# Side chains at a nanobody interface with SdhE

The target is the FAD assembly factor SdhE from Anaplasmataceae: MNELLVKRKKLLYRSLHRGCKEMDIILGNFASHYIHLLSSEDIDKYETIVSTNDHQLYKYIIGQDPIPQYLDNSIMKNIISFNESLVRSKLLA

The starting nanobody, numbered sequentially along its chain, is: QLQLVESGGGLVQAGGSMRLSCAASRNIRYYVMGWHRQAPGKQRELVAKILGDVIMYADSVKGRFTISRDNTKNTVYLQMNSLKVEDTAVYYCAAERPGTLYEYWGQGTQVTVSS

The two are predicted to dock like this:
Amino acid sequence: MNELLVKRKKLLYRSLHRGCKEMDIILGNFASHYIHLLSSEDIDKYETIVSTNDHQLYKYIIGQDPIPQYLDNSIMKNIISFNESLVRSKLLA
Amino acid sequence: QLQLVESGGGLVQAGGSMRLSCAASRNIRYYVMGWHRQAPGKQRELVAKILGDVIMYADSVKGRFTISRDNTKNTVYLQMNSLKVEDTAVYYCAAERPGTLYEYWGQGTQVTVSS
């Protein structure tokens, strides 16, 4: 319990502090909404994604490059869908 | 502003089912919609969230509760199956725009599960 809580806090922090503005926004907002609903299995998937190079990860998320097999999971699909909605929400504001 | 009105709560026996509805006053297509609940004397807790195809549940309700939405009716649903006495709470509908933390809340609907 405490170990998983600590891992969630660390991943939220890493999501908000990427050093790349686009990735701060995408991962920071995704984690802010969902980090507490991710199971331990989902957290492991998210950690793998968060540990990926920002330049490559951004290209995967916006569909510029194909997603490699080791990132092709339900959490990655959720991030892509979330980003599409995030972009549409800002355009409609 | 966005207004949210919950309905469908009431009394149900343990093991039973109930569906809650949350009617929104405007288009909710790009909102993160969610259900929260607050049992007497406890803090409000997140139950489920939905945005487009992104659906996630609290561990305590996985496999028993289903969140869904009907964009043509601007309505979000919470189907609650296999209800337990522990599910007794006031259930609140919430809406957030992605990229903000500004939340809209309904007034809540009481769900009481009797043994």

All structures and effects on binding described here are computed predictions, not measurements.

## The CDR1 and CDR2 loops

Carrying aspartate in place of Tyr30 and leucine in place of Ala58, the binder is predicted to attach more firmly than the starting design. In CDR1, Tyr30 hydrogen-bonds to target Arg88 and lies against Arg88, Ser89 and Leu92. Aspartate gives up Leu92 but forms a salt bridge with Arg88, while binder Pro98 loses contact with target Ser89. Position 58, in CDR2, only grazes target Leu37 either way, so the charge pair is a plausible, though unisolated, cause. This variant becomes the reference, the best design so far, on which new mutations are made.

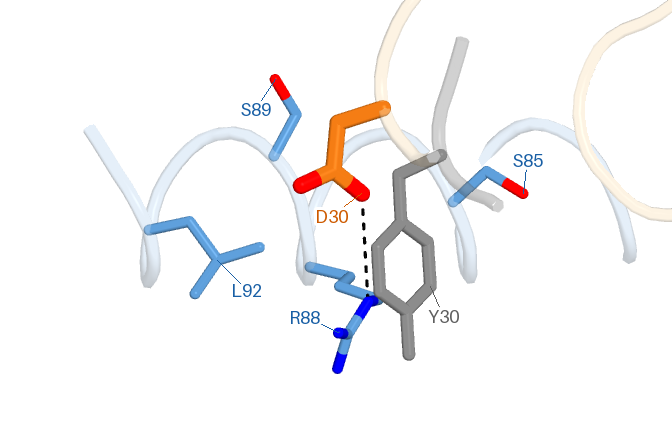
Aspartate (orange) in place of Tyr30 (gray), with target Arg88, Ser89 and Leu92 (blue). Each close-up shows one of several predicted models, with close polar atoms joined by dashes; a bond that most other predictions lack is treated as absent in the text.

Serine in place of Lys49 with leucine in place of Tyr57, both in CDR2, gives a predicted looser binder than the reference. The long lysine hydrogen-bonds to the backbone and side chain of target His33 and rests on His33, Tyr34 and Leu37. Serine reaches only Tyr34, which may explain the loss, although position 57, skimming target Leu37 in both forms, could contribute.

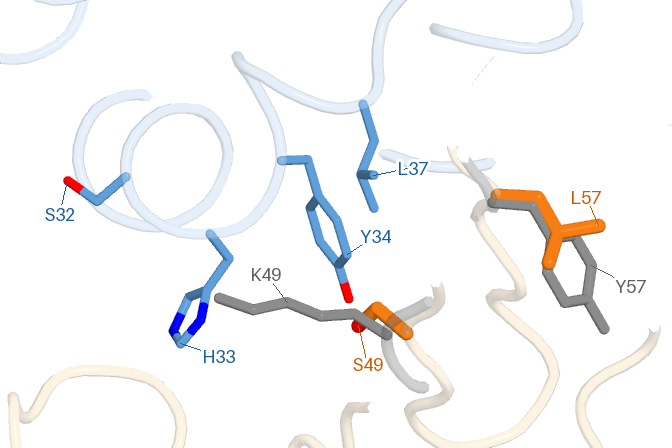
Serine in place of Lys49 and leucine in place of Tyr57, with target His33, Tyr34 and Leu37.

Relative to the reference, aspartate in place of Val54 with valine in place of Leu58 greatly weakens the modelled association. Val54 of CDR2 sits among target Tyr34, Asn78, Ser81 and Phe82, its backbone hydrogen-bonded to Tyr34, whereas Leu58 is peripheral. The variant cannot be placed reliably on the target. Burying a carboxylate beside aromatic rings is a likely cost.

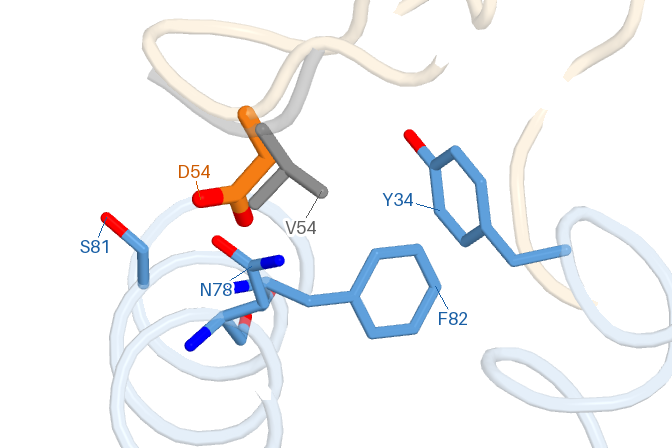
Aspartate in place of Val54, overlaid on the reference pose, with target Tyr34, Asn78, Ser81 and Phe82.

The next variant has isoleucine in place of Leu51 and leucine in place of Val54, and is computed to be strongly destabilizing for binding. In the reference, both CDR2 residues touch target Phe82, and Leu51 also meets Ser85. No dependable arrangement emerges for the variant. Since both replacements remain hydrophobic, shape appears to matter at one or both sites.

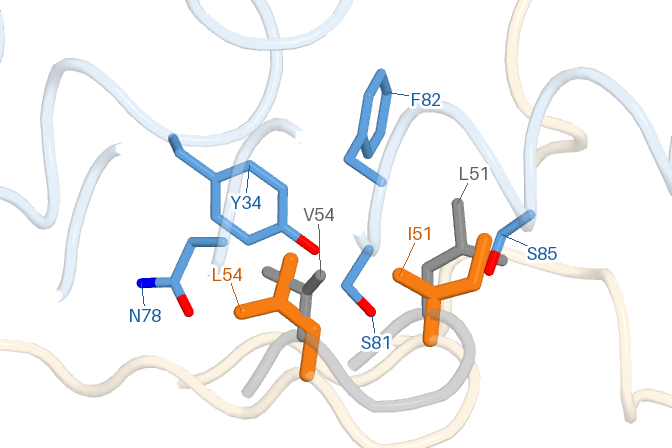
Isoleucine in place of Leu51 and leucine in place of Val54, with target Tyr34, Phe82 and Ser85.

## CDR3 alongside the other loops

With glutamine in place of Gly52 and serine in place of Arg97, predicted binding improves. Arg97 of CDR3 has no consistent partner in the reference, whereas the Ser97 backbone hydrogen-bonds to target His33. Position 52, in CDR2, only brushes target Ser85 either way. Elsewhere, binder Asp53 gains a hydrogen bond to target Ser81, Pro98 regains target Ser89, Asp30 shifts its packing from target Ser89 to Arg88, and Val54 leaves target Phe82. The interface seems to resettle, and neither mutation can be credited alone. Both are carried forward.

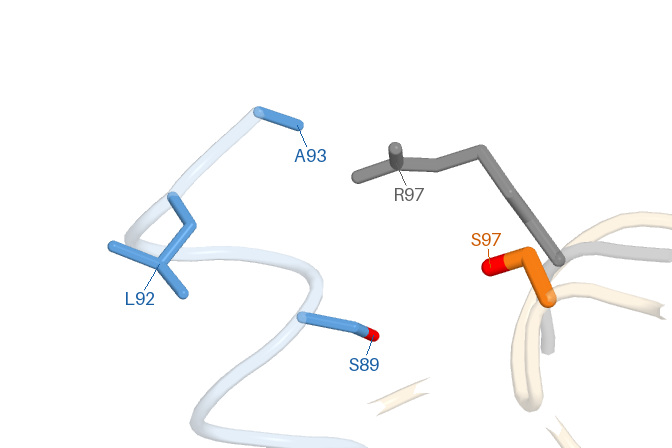
Serine in place of Arg97, with target Ser89, Leu92 and Ala93.

Taken alone, aspartate in place of Tyr57 is expected to make binding far less tight than in the new reference. The tyrosine scarcely reaches target Leu37, and the variant has no reliable placement, so direct contacts do not explain the result. The ring may help support CDR2 itself.

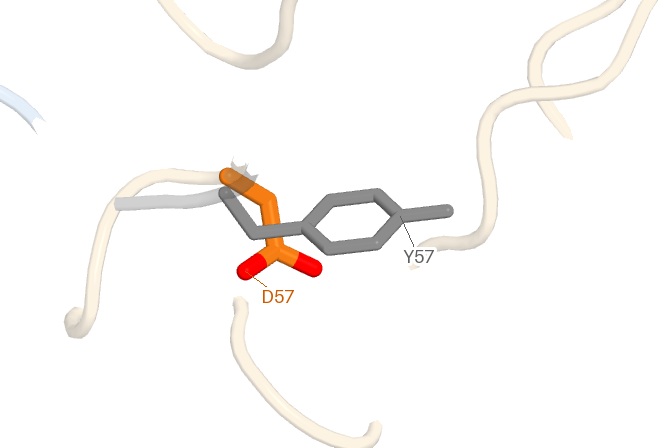
Aspartate in place of Tyr57, with no target residue near enough to draw.

Carrying isoleucine in place of Pro98, the binder is predicted to attach about as firmly as before. Both CDR3 residues hydrogen-bond through their backbone to target His33 and cover Phe82 and Leu86, with isoleucine trading Ser89 for Ser85. Binder Asp30 loses its packing against target Arg88, and Asp53 its bond to target Ser81. Either nonpolar side chain apparently serves here, and the reference keeps proline.

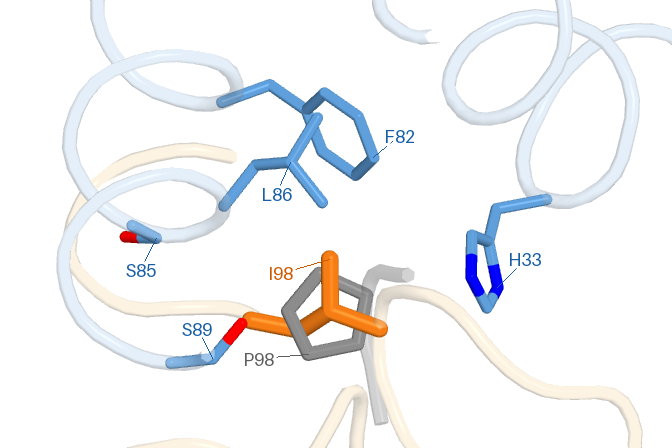
Isoleucine in place of Pro98, with target His33, Phe82, Ser85, Leu86 and Ser89.

Glutamine in place of Leu51 with phenylalanine in place of Leu58 yields a much looser binder in the prediction. No trustworthy complex is found. Glutamine would bring a polar amide to the spot where leucine covers target Phe82 and Ser85, probably a poor exchange. Leu58 hardly meets target Leu37, but trouble from a bulky ring there cannot be excluded.

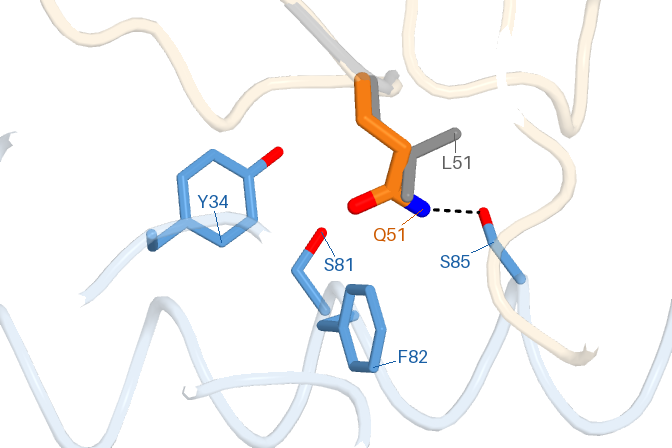
Glutamine in place of Leu51, with target Tyr34, Ser81, Phe82 and Ser85.

Relative to the reference, tryptophan in place of Val32 sharply weakens the computed association. This small CDR1 side chain lies against target His33, which binder Lys49 and the CDR3 backbone also engage. The variant's position is uncertain, but an indole is probably too large for so crowded a site.

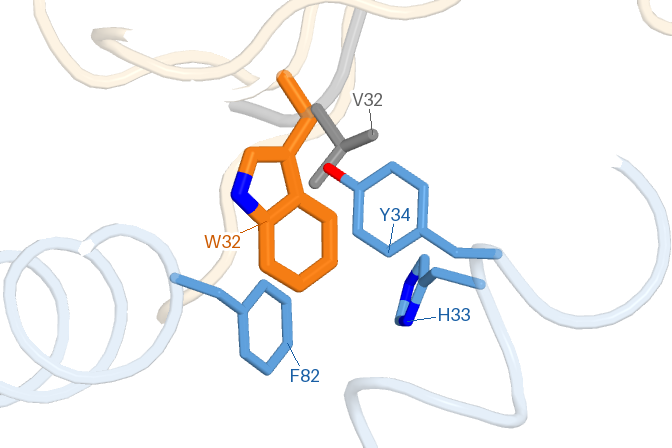
Tryptophan in place of Val32, with target His33, Tyr34 and Phe82.

Another variant combines tyrosine in place of Asp30 with isoleucine in place of Pro98, and the predicted effect on binding is strongly destabilizing. Its contacts cannot be read with confidence, but tyrosine cannot keep the salt bridge to target Arg88. Because isoleucine alone is neutral on this same reference, the result points to losing Asp30, or to the two mutations being incompatible.

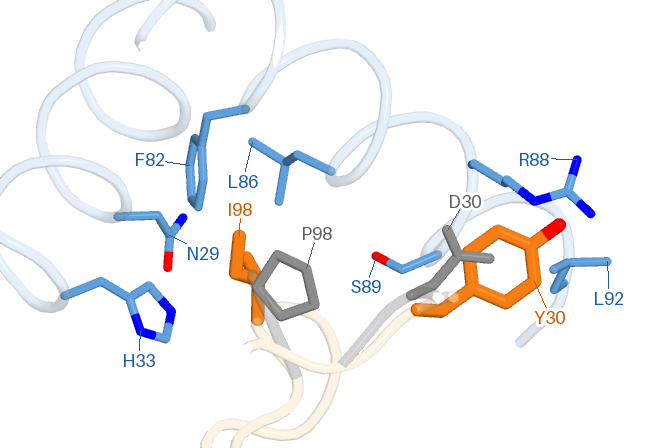
Tyrosine in place of Asp30 and isoleucine in place of Pro98, overlaid on the reference pose, with target His33, Phe82, Leu86 and Arg88.

## The rim and centre of the interface

With lysine in place of Asp53, modelled binding improves. The CDR2 aspartate hydrogen-bonds to target Ser81, while lysine only grazes it, so the contacts do not account for the gain. Longer-range electrostatics or easier solvation at the rim might. Lys53 joins the reference.

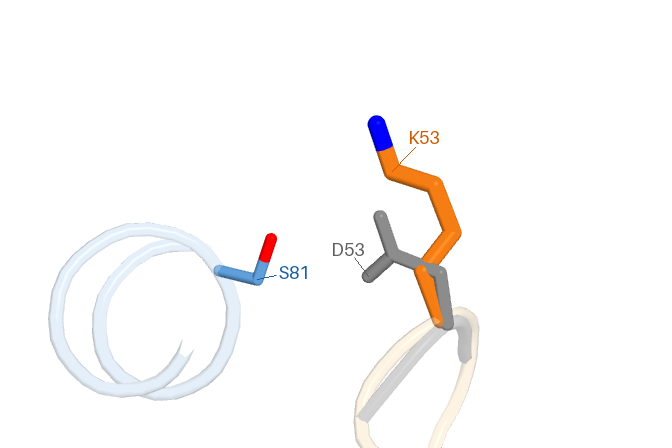
Lysine in place of Asp53, with target Ser81.

The variant with arginine in place of Ser97 and alanine in place of Gly99 is expected to bind more tightly than this reference. The restored arginine keeps the backbone hydrogen bond to target His33, so that bond does not require serine. Position 99 stays in light contact with target Asn29 and Leu86, exchanging Ser89 for His33. Alanine may stiffen CDR3, but the contacts offer no clear cause and the mutations are not separated. Both are kept.

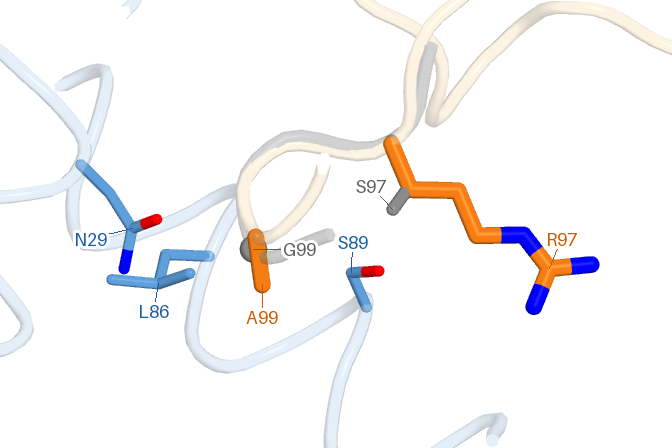
Arginine in place of Ser97 and alanine in place of Gly99, with target Asn29, Leu86 and Ser89.

Carrying tyrosine in place of Met56 and isoleucine in place of Pro98, the binder is predicted to attach far less firmly. Met56 of CDR2 nestles among target Phe30, Tyr34, Leu37, Leu38 and Asn78, a largely hydrophobic pocket that may suit a flexible chain better than a rigid ring. The variant finds no convincing fit. Isoleucine's earlier neutrality casts suspicion on tyrosine, although CDR3 has changed since that comparison.

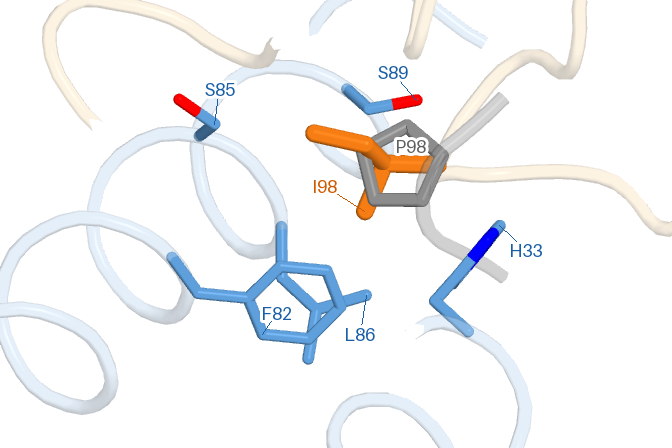
Isoleucine in place of Pro98, overlaid on the reference pose, with target His33, Phe82 and Leu86.

Phenylalanine in place of Lys49 with serine in place of Leu51 makes a far looser binder, as modelled. The bound geometry is unresolved. Phenylalanine cannot supply lysine's hydrogen bonds to target His33, and serine offers little surface to target Phe82 and Ser85, so either mutation could be responsible.

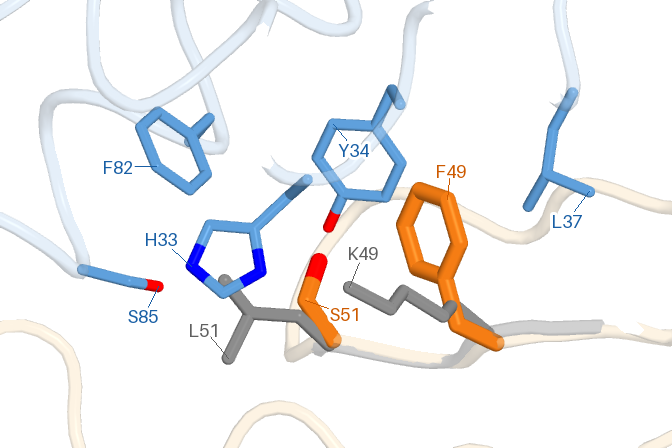
Phenylalanine in place of Lys49 and serine in place of Leu51, overlaid on the reference pose, with target His33, Tyr34 and Phe82.

## Around the tip of CDR3

Relative to the reference, tryptophan in place of Tyr57 with histidine in place of Ala99 greatly weakens the predicted association. Position 57 still only skims target Leu37. Histidine retains alanine's faint contacts and extends them to target Ser89 and Lys90. These small differences do not explain so large a loss, though added bulk might disturb either loop.

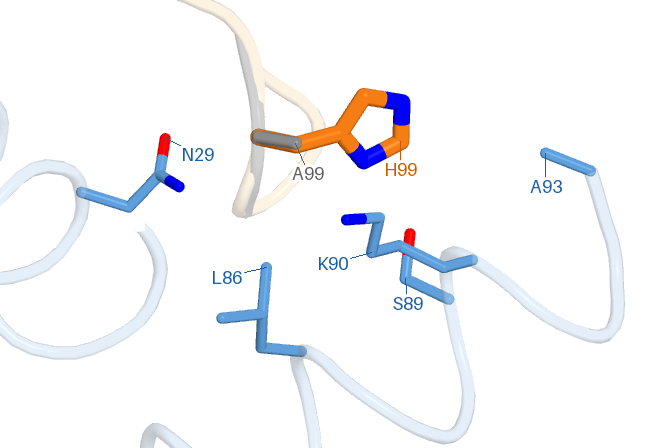
Histidine in place of Ala99, with target Asn29, Leu86, Ser89 and Lys90.

Pairing tyrosine in place of Ala99 with tyrosine in place of Leu101 is computed to be strongly destabilizing for binding. Tyr99 settles against target Leu86, Ser89 and Lys90. However, Tyr101 loses leucine's hold on target Ser32 and His33, and the backbone bond from binder Arg97 to His33 disappears. The new packing apparently fails to repay what is lost around His33.

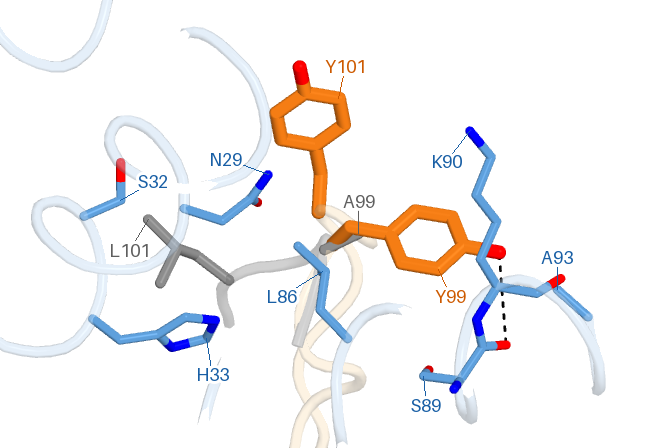
Tyrosines in place of Ala99 and Leu101, with target Ser32, His33, Leu86, Ser89 and Lys90.

With leucine in place of Arg97 and isoleucine in place of Pro98, predicted binding falls steeply. In the reference, both positions hydrogen-bond to target His33 through their backbone, and proline covers target Phe82, Ser85, Leu86 and Ser89. The variant cannot be positioned with confidence. Changing both neighbours may alter the loop shape that presents those bonds.

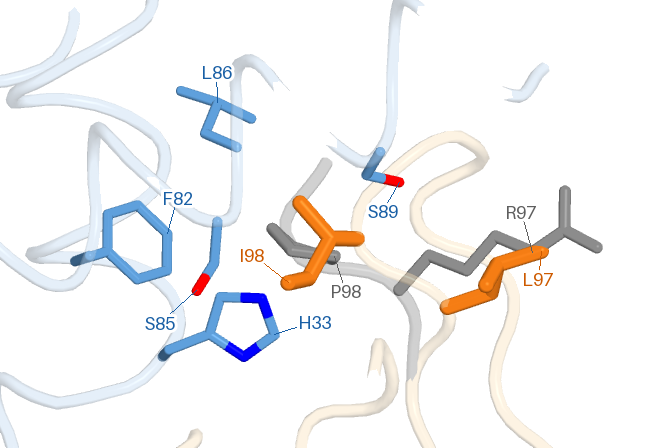
Leucine in place of Arg97 and isoleucine in place of Pro98, overlaid on the reference pose, with target His33, Phe82 and Leu86.

## The whole interface

The best design carries Asp30, Gln52, Lys53, Leu58 and Ala99, with position 97 back at its original arginine. It is predicted to bind far better than the starting nanobody, through a confidently modelled interface.

Its sequence is: QLQLVESGGGLVQAGGSMRLSCAASRNIRDYVMGWHRQAPGKQRELVAKILQKVIMYLDSVKGRFTISRDNTKNTVYLQMNSLKVEDTAVYYCAAERPATLYEYWGQGTQVTVSS

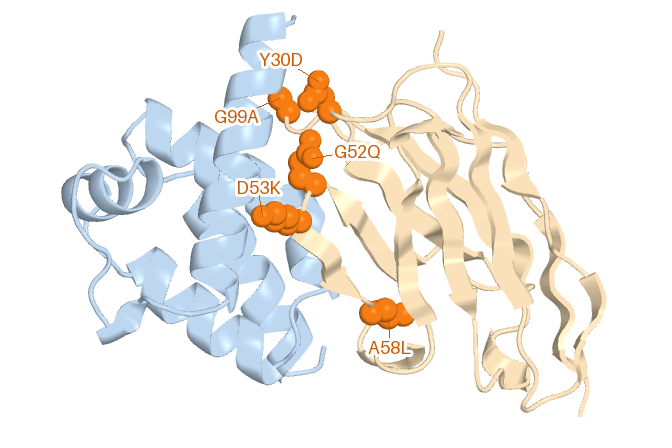
The final complex, with the target in pale blue, the binder in pale orange and side chains that differ from the start as orange spheres.

The predictions favor a binder that surrounds target His33. On the binder, that means a long hydrogen-bond donor at Lys49, a compact side chain at Val32, packing from Glu96 and Leu101, and a CDR3 shape that offers backbone hydrogen bonds at positions 97, 98 and 100.

They also favor closely fitted nonpolar side chains along the target's helices: Met56 in the pocket by target Phe30 and Leu38, Val54 on target Tyr34, framework Leu46 on target Leu37, and Leu51 and Pro98 on target Phe82. At the edge, an acidic residue at binder position 30 complements target Arg88, and lysine is preferred to aspartate at binder position 53.

The clearest things to avoid in the binder are great bulk at position 32 and aspartate at 57, where every variant lacking tyrosine fares worse despite its minimal contact. Paired mutations argue, less directly, against polar or reshaped side chains at 51 and 54, rings at 56 and 99, and any change that gives up contacts with target His33.